Interviewer: This site on elongation factor 1-beta from Candidatus Lokiarchaeota mixes charged side chains, exposed backbone and hydrophobic patches. How does a nanobody cover it while compensating polar groups for the water they lose?

Target: MTENKPKKKKGPKTLLGVFEIIPDDMEGLDELMEKIIKPTVEKADGIVETYRVQDIAFGAKKIIARIILKERDGGTQPLEDALMGLEEVQRAECSMVSIIS

Starting nanobody, numbered sequentially like the target: QVQLVESGGGLVQPRGSLRLSCAASGFTFSGYYMSWYRQAPGKEREMVSTISGKGGYTNYSDSVKGRFTISRDNAKNTVYLHMNSLKPEDTAVYYCNALGLDGGPWGQGTQVTVSS

Predicted complex (target, then binder):
């Protein structure tokens, strides 16, 4: 049915993940991003490309972050777990993953 | 399966106090804002108060600020509403709900009646 394509080999593919991060406090979100979330992402060999803040309801907010990662064992779950382990974060989830290279 | 069970309602005199409880199960409780809502006869359900998953953020409707306090105990999967200085206008069925938990059910609620 399908042809045998030559394996394009190499290092891992580059992924773009859309992460929804729900902070536990609504003040200081830029500082949370710069001093806590970005370093956590960098320790996971990722890069926060952009982010925005979205209102949920009743003053509650979430951060929607586009994070660039190399393909890895467990996909995005290890980074989700690391973000959820932060005291300042009540929940973190990757809602979309795309291969961009 | 998600379950939310409200309790602690009752008949109380004006300026009295009550503590409502909401026991939750079937989801990771500490990952969600928990909110109290109320609905009086003939009125739309309204949000009363909310608390973030680890308690770092709270908010209140203007009608209850300074009189009601929301809290949670994540070890017991329970959210509370401490109601003080109760008024007849607070008479309603009170419900809790997890903000952002898609498809989550409402419980039966707990009736609070403040006699006039």
């Amino acid at each position: 049915m399908t042809e045998n394509k030559p394996k394009k080999k190499k290092g891992p593919k580059t992924l773009l993940g859309v992460f929804e991060i729900i902070p536990d406090d609504m003040e200081g979100l830029d500082e949370l991003m710069e001093k806590i979330i970005k370093p956590t992402v960098e320790k996971a060999d990722g890069i926060v490309e952009t982010y925005r803040v979205q209102d949920i309801a009743f003053g509650a907010k979430k951060i929607i972050a586009r994070i660039i990662l190399k393909e890895r064992d467990g996909g995005t779950q290890p980074l989700e777990d690391a973000l959820m382990g932060l005291e300042e974060v009540q929940r973190a989830e990757c809602s979309m993953v795309s291969i961009i290279s | 399966q998600v379950q939310l069970v409200e309790s602690g309602g009752g008949l109380v005199q004006p300026r009295g106090s009550l503590r409502l409880s909401c026991a939750a199960s079937g989801f990771t409780f500490s990952g969600y804002y928990m909110s109290w809502y109320r609905q009086a006869p003939g009125k739309e359900r309204e949000m009363v108060s909310t608390i973030s998953g680890k308690g770092g953020y709270t908010n209140y409707s203007d009608s209850v600020k300074g009189r009601f306090t929301i809290s949670r105990d994540n070890a017991k999967n329970t959210v509370y509403l401490h109601m003080n200085s109760l008024k007849p206008e607070d008479t309603a069925v009170y419900y809790c709900n997890a903000l952002g938990l898609d498809g989550g059910p409402w419980g039966q609620g707990t009736q609070v009646t403040v006699s006039s």

Designer: Every structure and binding outcome here is computed, not measured. Initially, the binder's CDR2 loop surrounds target Asp24, CDR1 meets target Gln90 and Arg91, and framework Met47 rests against target Phe58. Each variant is compared with its parent, the best design so far.

Interviewer: Is binding diminished in the p.Ser52Ala + p.Gly53Pro variant?

Designer: Yes, it is predicted to be diminished. In the parent, both residues hydrogen-bond to target Asp24. The variant has no reliable pose, but alanine lacks the hydroxyl and proline the backbone NH, so both bonds may suffer.

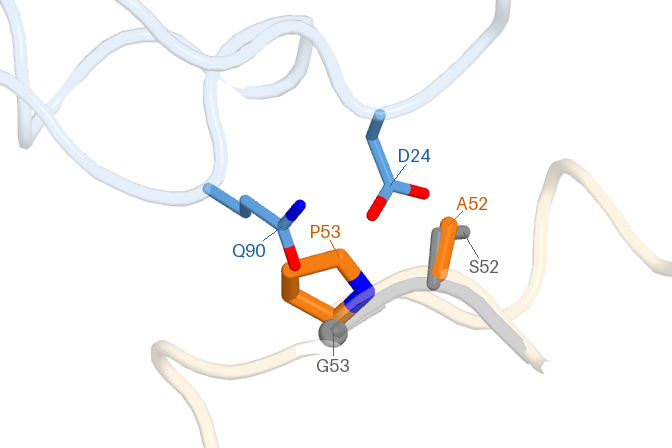
Overlay of p.Ser52Ala + p.Gly53Pro near target Asp24 and Gln90, with old side chains gray, new ones orange and target residues blue. These views use one predicted model apiece and draw its polar contacts as dashes; the description keeps to bonds found in a majority of the models.

Interviewer: Would dropping p.Gly31Ser + p.Tyr32Leu mean missing a better binder?

Designer: No, predicted binding declines. The parent holds target Arg91 with its Gly31 backbone and Tyr32 side chain. Leucine may be a poorer partner for arginine than an aromatic ring, though the variant's placement is uncertain.

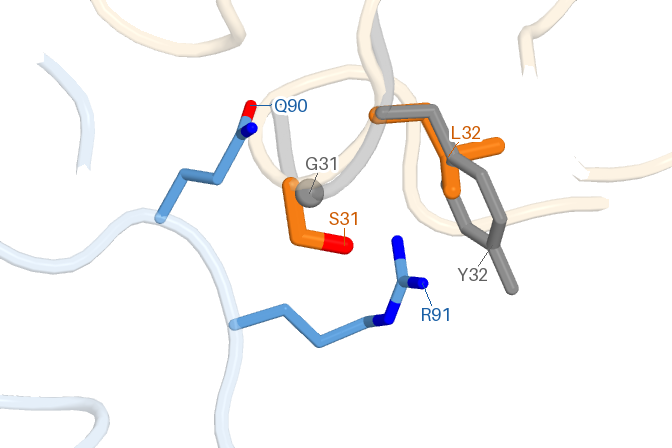
Overlay of p.Gly31Ser + p.Tyr32Leu near target Gln90 and Arg91.

Interviewer: Does p.Gly31Ala + p.Lys54Asn bind less well than the parent?

Designer: Yes, far less well in the prediction, with no dependable pose. Binder Lys54 hydrogen-bonds to the backbone of target Leu86 and Val89, which the shorter asparagine may not reach. The alanine could also contribute.

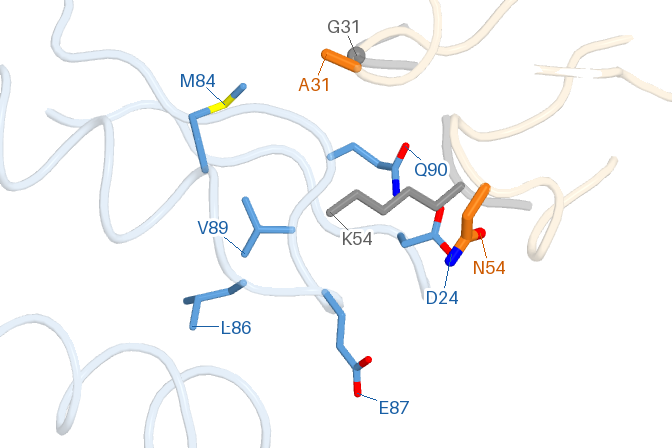
Mutations p.Gly31Ala + p.Lys54Asn near target Asp24, Leu86 and Val89.

Interviewer: Were the binder to carry p.Gly55Arg + p.Tyr57Lys, how would it fare?

Designer: Better, by prediction, so this becomes the parent. Binder Arg55 keeps glycine's backbone bond to target Asp24, adds a salt bridge to it, and lies against target Glu87 and Glu88. Binder Lys57 trades tyrosine's contacts for a salt bridge with target Asp25. Positive charge plausibly suits these acidic loops, although the pose also shifts.

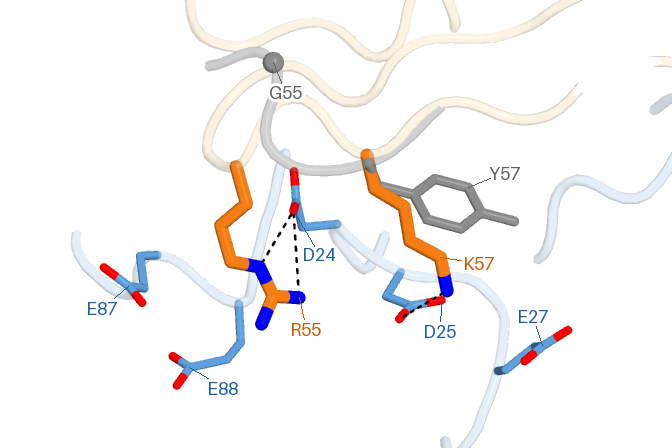
Overlay of p.Gly55Arg + p.Tyr57Lys near target Asp24, Asp25, Glu87 and Glu88.

Interviewer: True or false: p.Tyr32Leu + p.Tyr33Met would outperform the parent.

Designer: False, it is expected to underperform. Binder Met33 preserves tyrosine's contacts with target Met26 and Gln90, but Leu32 gives up the packing against target Arg91. Some CDR3 contacts disappear too.

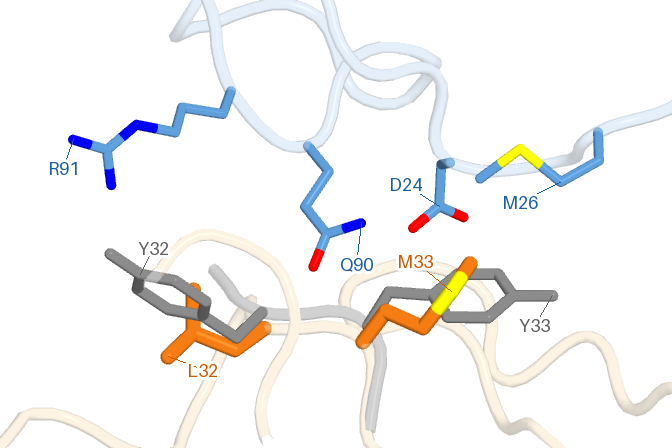
Mutations p.Tyr32Leu + p.Tyr33Met near target Met26, Gln90 and Arg91.

Interviewer: Characterise the binding outcome of p.Gly31Met + p.Ser52Tyr.

Designer: Predicted binding is severely impaired. The parent's Gly31 now only grazes the target, while its Ser52 hydrogen-bonds to target Asp24. Tyrosine may crowd that spot, though no trustworthy pose shows it.

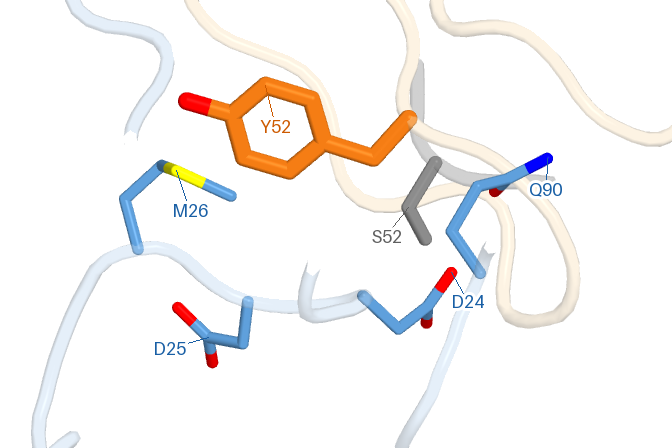
Mutation p.Ser52Tyr near target Asp24, Asp25 and Met26.

Interviewer: Is binding diminished with p.Arg55Lys + p.Lys57Val?

Designer: Yes, modelled binding is diminished. The new residues still touch target Asp24 and Asp25, but both salt bridges vanish, as does the packing against target Glu87 and Glu88. Lysine keeps arginine's charge without reproducing its contacts.

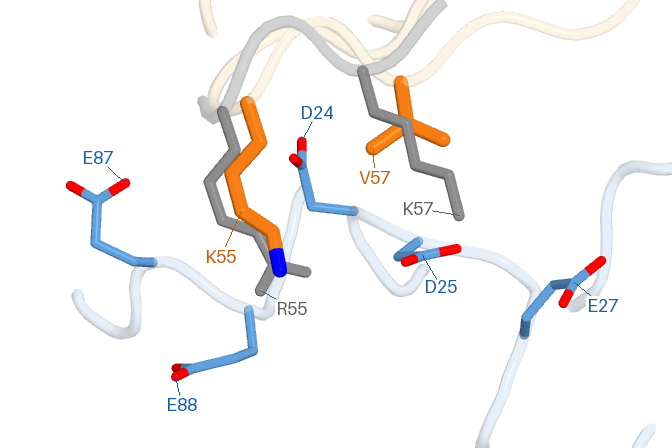
Mutations p.Arg55Lys + p.Lys57Val near target Asp24, Asp25 and Glu87.

Interviewer: If I set aside p.Tyr32Gly + p.Tyr33Leu, do I miss a better binder?

Designer: No, computed binding falls sharply, and the pose is unresolved. Removing both rings probably costs the parent's packing against target Arg91 and Met26, and glycine may loosen the loop.

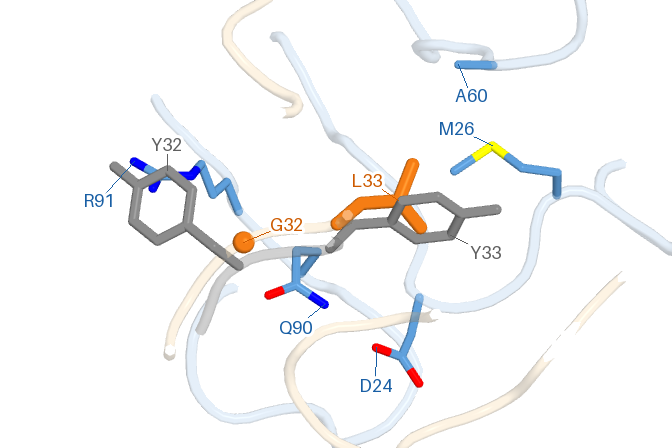
Mutations p.Tyr32Gly + p.Tyr33Leu near target Met26 and Arg91.

Interviewer: Does p.Tyr32Arg + p.Gly53Leu bind less well than the parent?

Designer: Yes, less well, as modelled. Binder Arg32 puts positive charge beside target Arg91, where tyrosine offers packing, and likely repels it. Binder Leu53 loses glycine's backbone bonds to target Asp24 and Gln90.

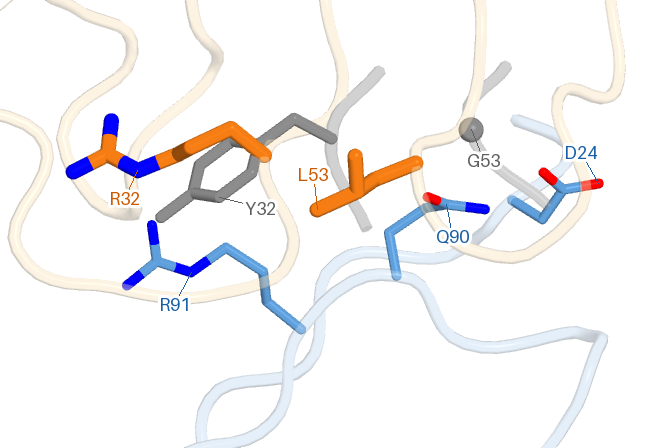
Mutations p.Tyr32Arg + p.Gly53Leu near target Asp24, Gln90 and Arg91.

Interviewer: How would a binder carrying p.Tyr32Asn + p.Tyr33Asn fare?

Designer: Far worse than the parent, by prediction. No convincing pose emerges, but small, polar asparagines seem poor substitutes for the broad rings against target Arg91 and Met26.

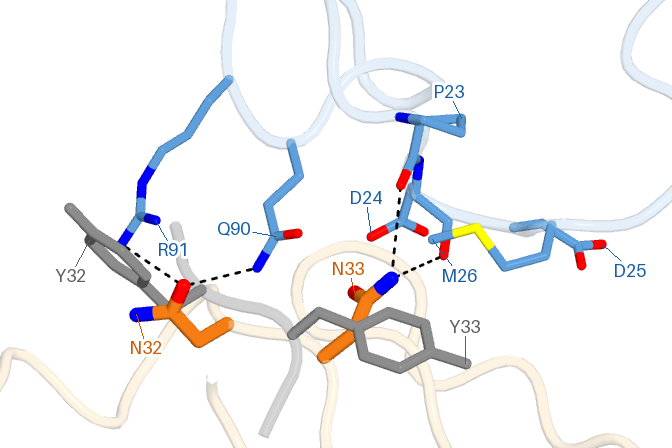
Mutations p.Tyr32Asn + p.Tyr33Asn near target Met26, Gln90 and Arg91.

Interviewer: True or false: p.Ser52Asp + p.Arg55Lys would outperform the parent.

Designer: False, it is predicted to underperform badly. The parent's Ser52 and Arg55 both engage target Asp24. An aspartate there would presumably set carboxylate against carboxylate, though the variant's geometry is uncertain.

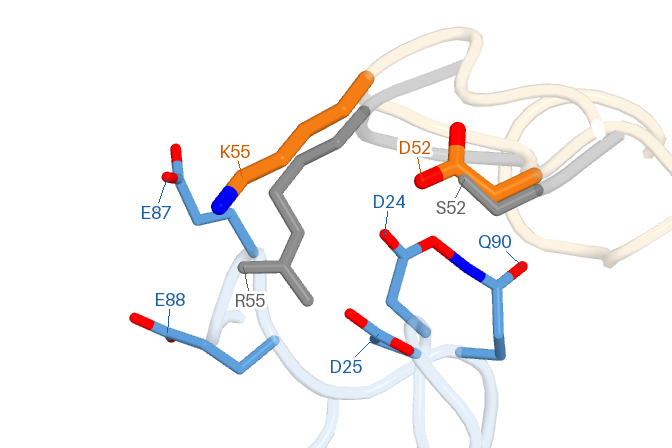
Overlay of p.Ser52Asp + p.Arg55Lys near target Asp24, Glu87 and Glu88.

Interviewer: Characterise the outcome of p.Tyr32Ser + p.Leu101Gln.

Designer: Greatly impaired binding is expected. Binder Ser32 loses the packing against target Arg91. The parent's Leu101 touches target Glu20, Ile22 and Glu93, whereas glutamine finds no lasting partner. The two effects cannot be separated.

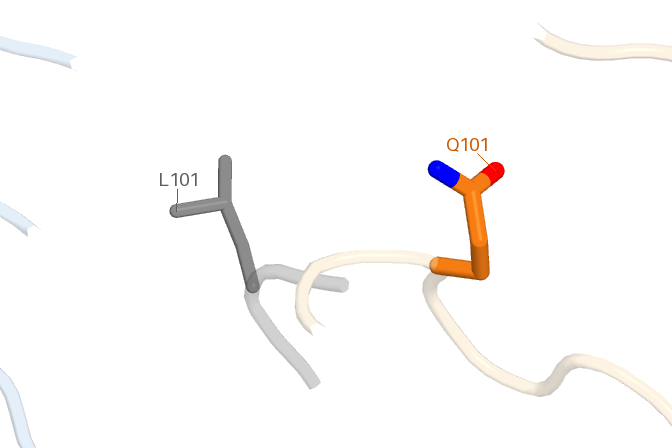
Overlay of p.Leu101Gln, with no target residue close enough to draw.

Interviewer: Is binding diminished in the p.Gly31Tyr + p.Tyr33Trp variant?

Designer: No, predicted binding is enhanced, making this the parent. Binder Tyr31 reaches target Met84 and Arg91, where glycine offers little. Binder Trp33 retains contact with target Met26, spreads across Asp24, Asp25 and Gln90, and hydrogen-bonds to the target's Pro23 backbone. The added aromatic surface may outweigh the contacts that binder Leu101 loses.

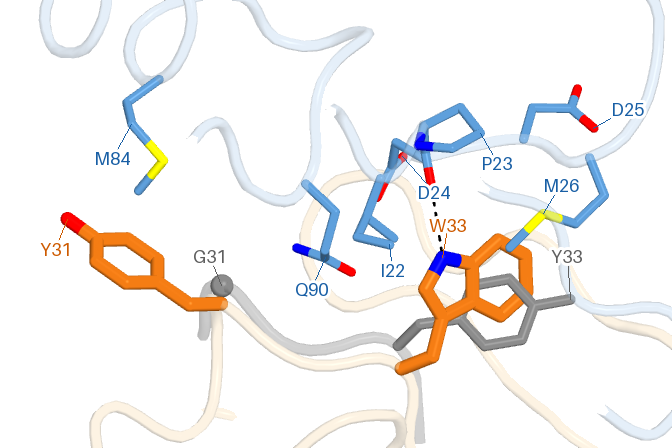
Mutations p.Gly31Tyr + p.Tyr33Trp near target Pro23, Met26 and Met84.

Interviewer: Would leaving out p.Tyr31Trp + p.Leu99Arg mean missing a better binder?

Designer: No, modelled binding drops steeply, without a settled pose. Binder Leu99 rests on target Ala60, in a hydrophobic patch that may disfavor arginine. Tryptophan might also fit less well than tyrosine against target Met84.

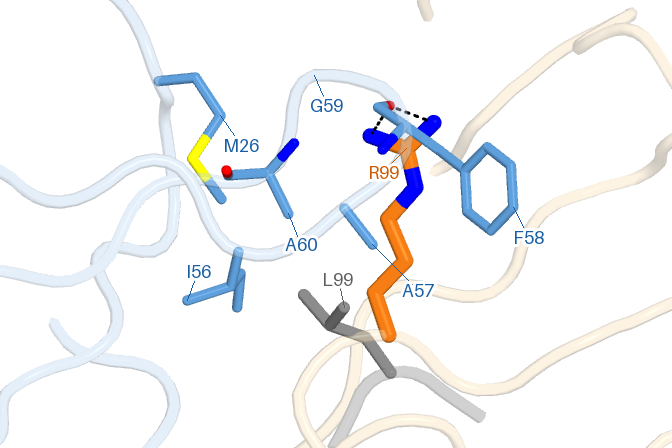
Mutation p.Leu99Arg near target Ile56, Phe58 and Ala60.

Interviewer: Does p.Trp33Phe + p.Ser52Arg bind less well than the parent?

Designer: Yes, far less well by prediction, and it cannot be placed reliably. Phenylalanine lacks tryptophan's ring NH for bonding to target Pro23. Arginine may be too bulky for serine's place beside target Asp24, despite its complementary charge.

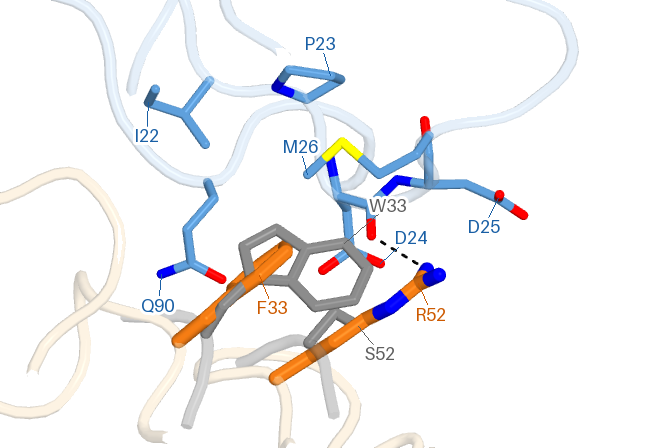
Mutations p.Trp33Phe + p.Ser52Arg near target Pro23 and Asp24.

Interviewer: Were the binder to carry p.Gly100Phe + p.Leu101Arg, how would it fare?

Designer: It is expected to bind better, and both mutations are kept. The parent's Leu101 has no stable contact, whereas arginine forms salt bridges with target Glu20 and Glu93. Binder Gly100 only brushes target Arg91, and phenylalanine finds no consistent partner, so contacts don't explain any contribution it makes.

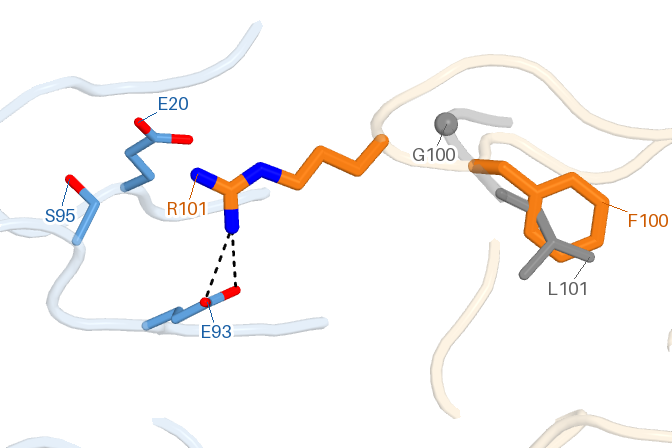
Overlay of p.Gly100Phe + p.Leu101Arg near target Glu20, Glu93 and Ser95.

Interviewer: Which design is best overall?

Designer: The one carrying p.Gly31Tyr + p.Tyr33Trp + p.Gly55Arg + p.Tyr57Lys + p.Gly100Phe + p.Leu101Arg. It is predicted to bind far better than the start, with moderate confidence in its interface.

Its sequence: QVQLVESGGGLVQPRGSLRLSCAASGFTFSYYWMSWYRQAPGKEREMVSTISGKRGKTNYSDSVKGRFTISRDNAKNTVYLHMNSLKPEDTAVYYCNALFRDGGPWGQGTQVTVSS

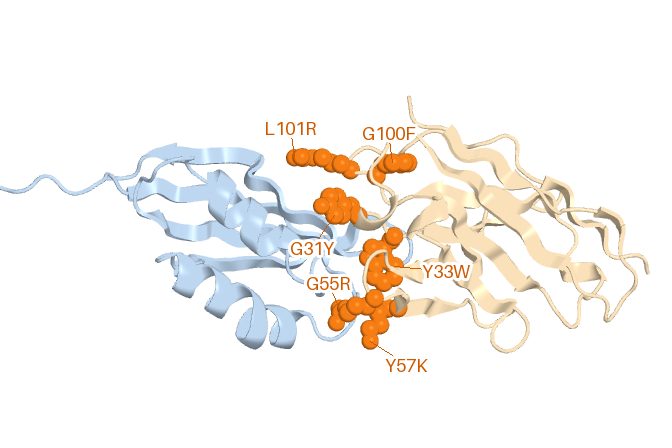
The whole final complex, with the target pale blue, the binder pale orange and side chains that differ from the start as orange spheres.

Interviewer: What does this target want from a binder?

Designer: The predictions favor a close-fitting CDR2 around target Asp24: small Ser52 and Gly53 for hydrogen bonds, and long Lys54 reaching the target's backbone. They favor positive side chains facing acidic ones, with binder Arg55 at target Asp24 and binder Arg101 at target Glu20 and Glu93. Binder Lys57 stays against target Asp25, though without its salt bridge in the final model.

They also favor an aromatic CDR1, with Tyr31 on target Met84, Tyr32 on target Arg91, and Trp33 along target Pro23 to Met26. Binder Tyr37, Met47 and Leu99 cover the target's hydrophobic Ile56, Phe58 and Ala60.

Because the mutations come in pairs, each position's role is an inference. Still, the predictions argue against bulk or negative charge at binder position 52, replacing Gly53, shortening Lys54, removing the rings at 32 and 33, and putting charge at 99.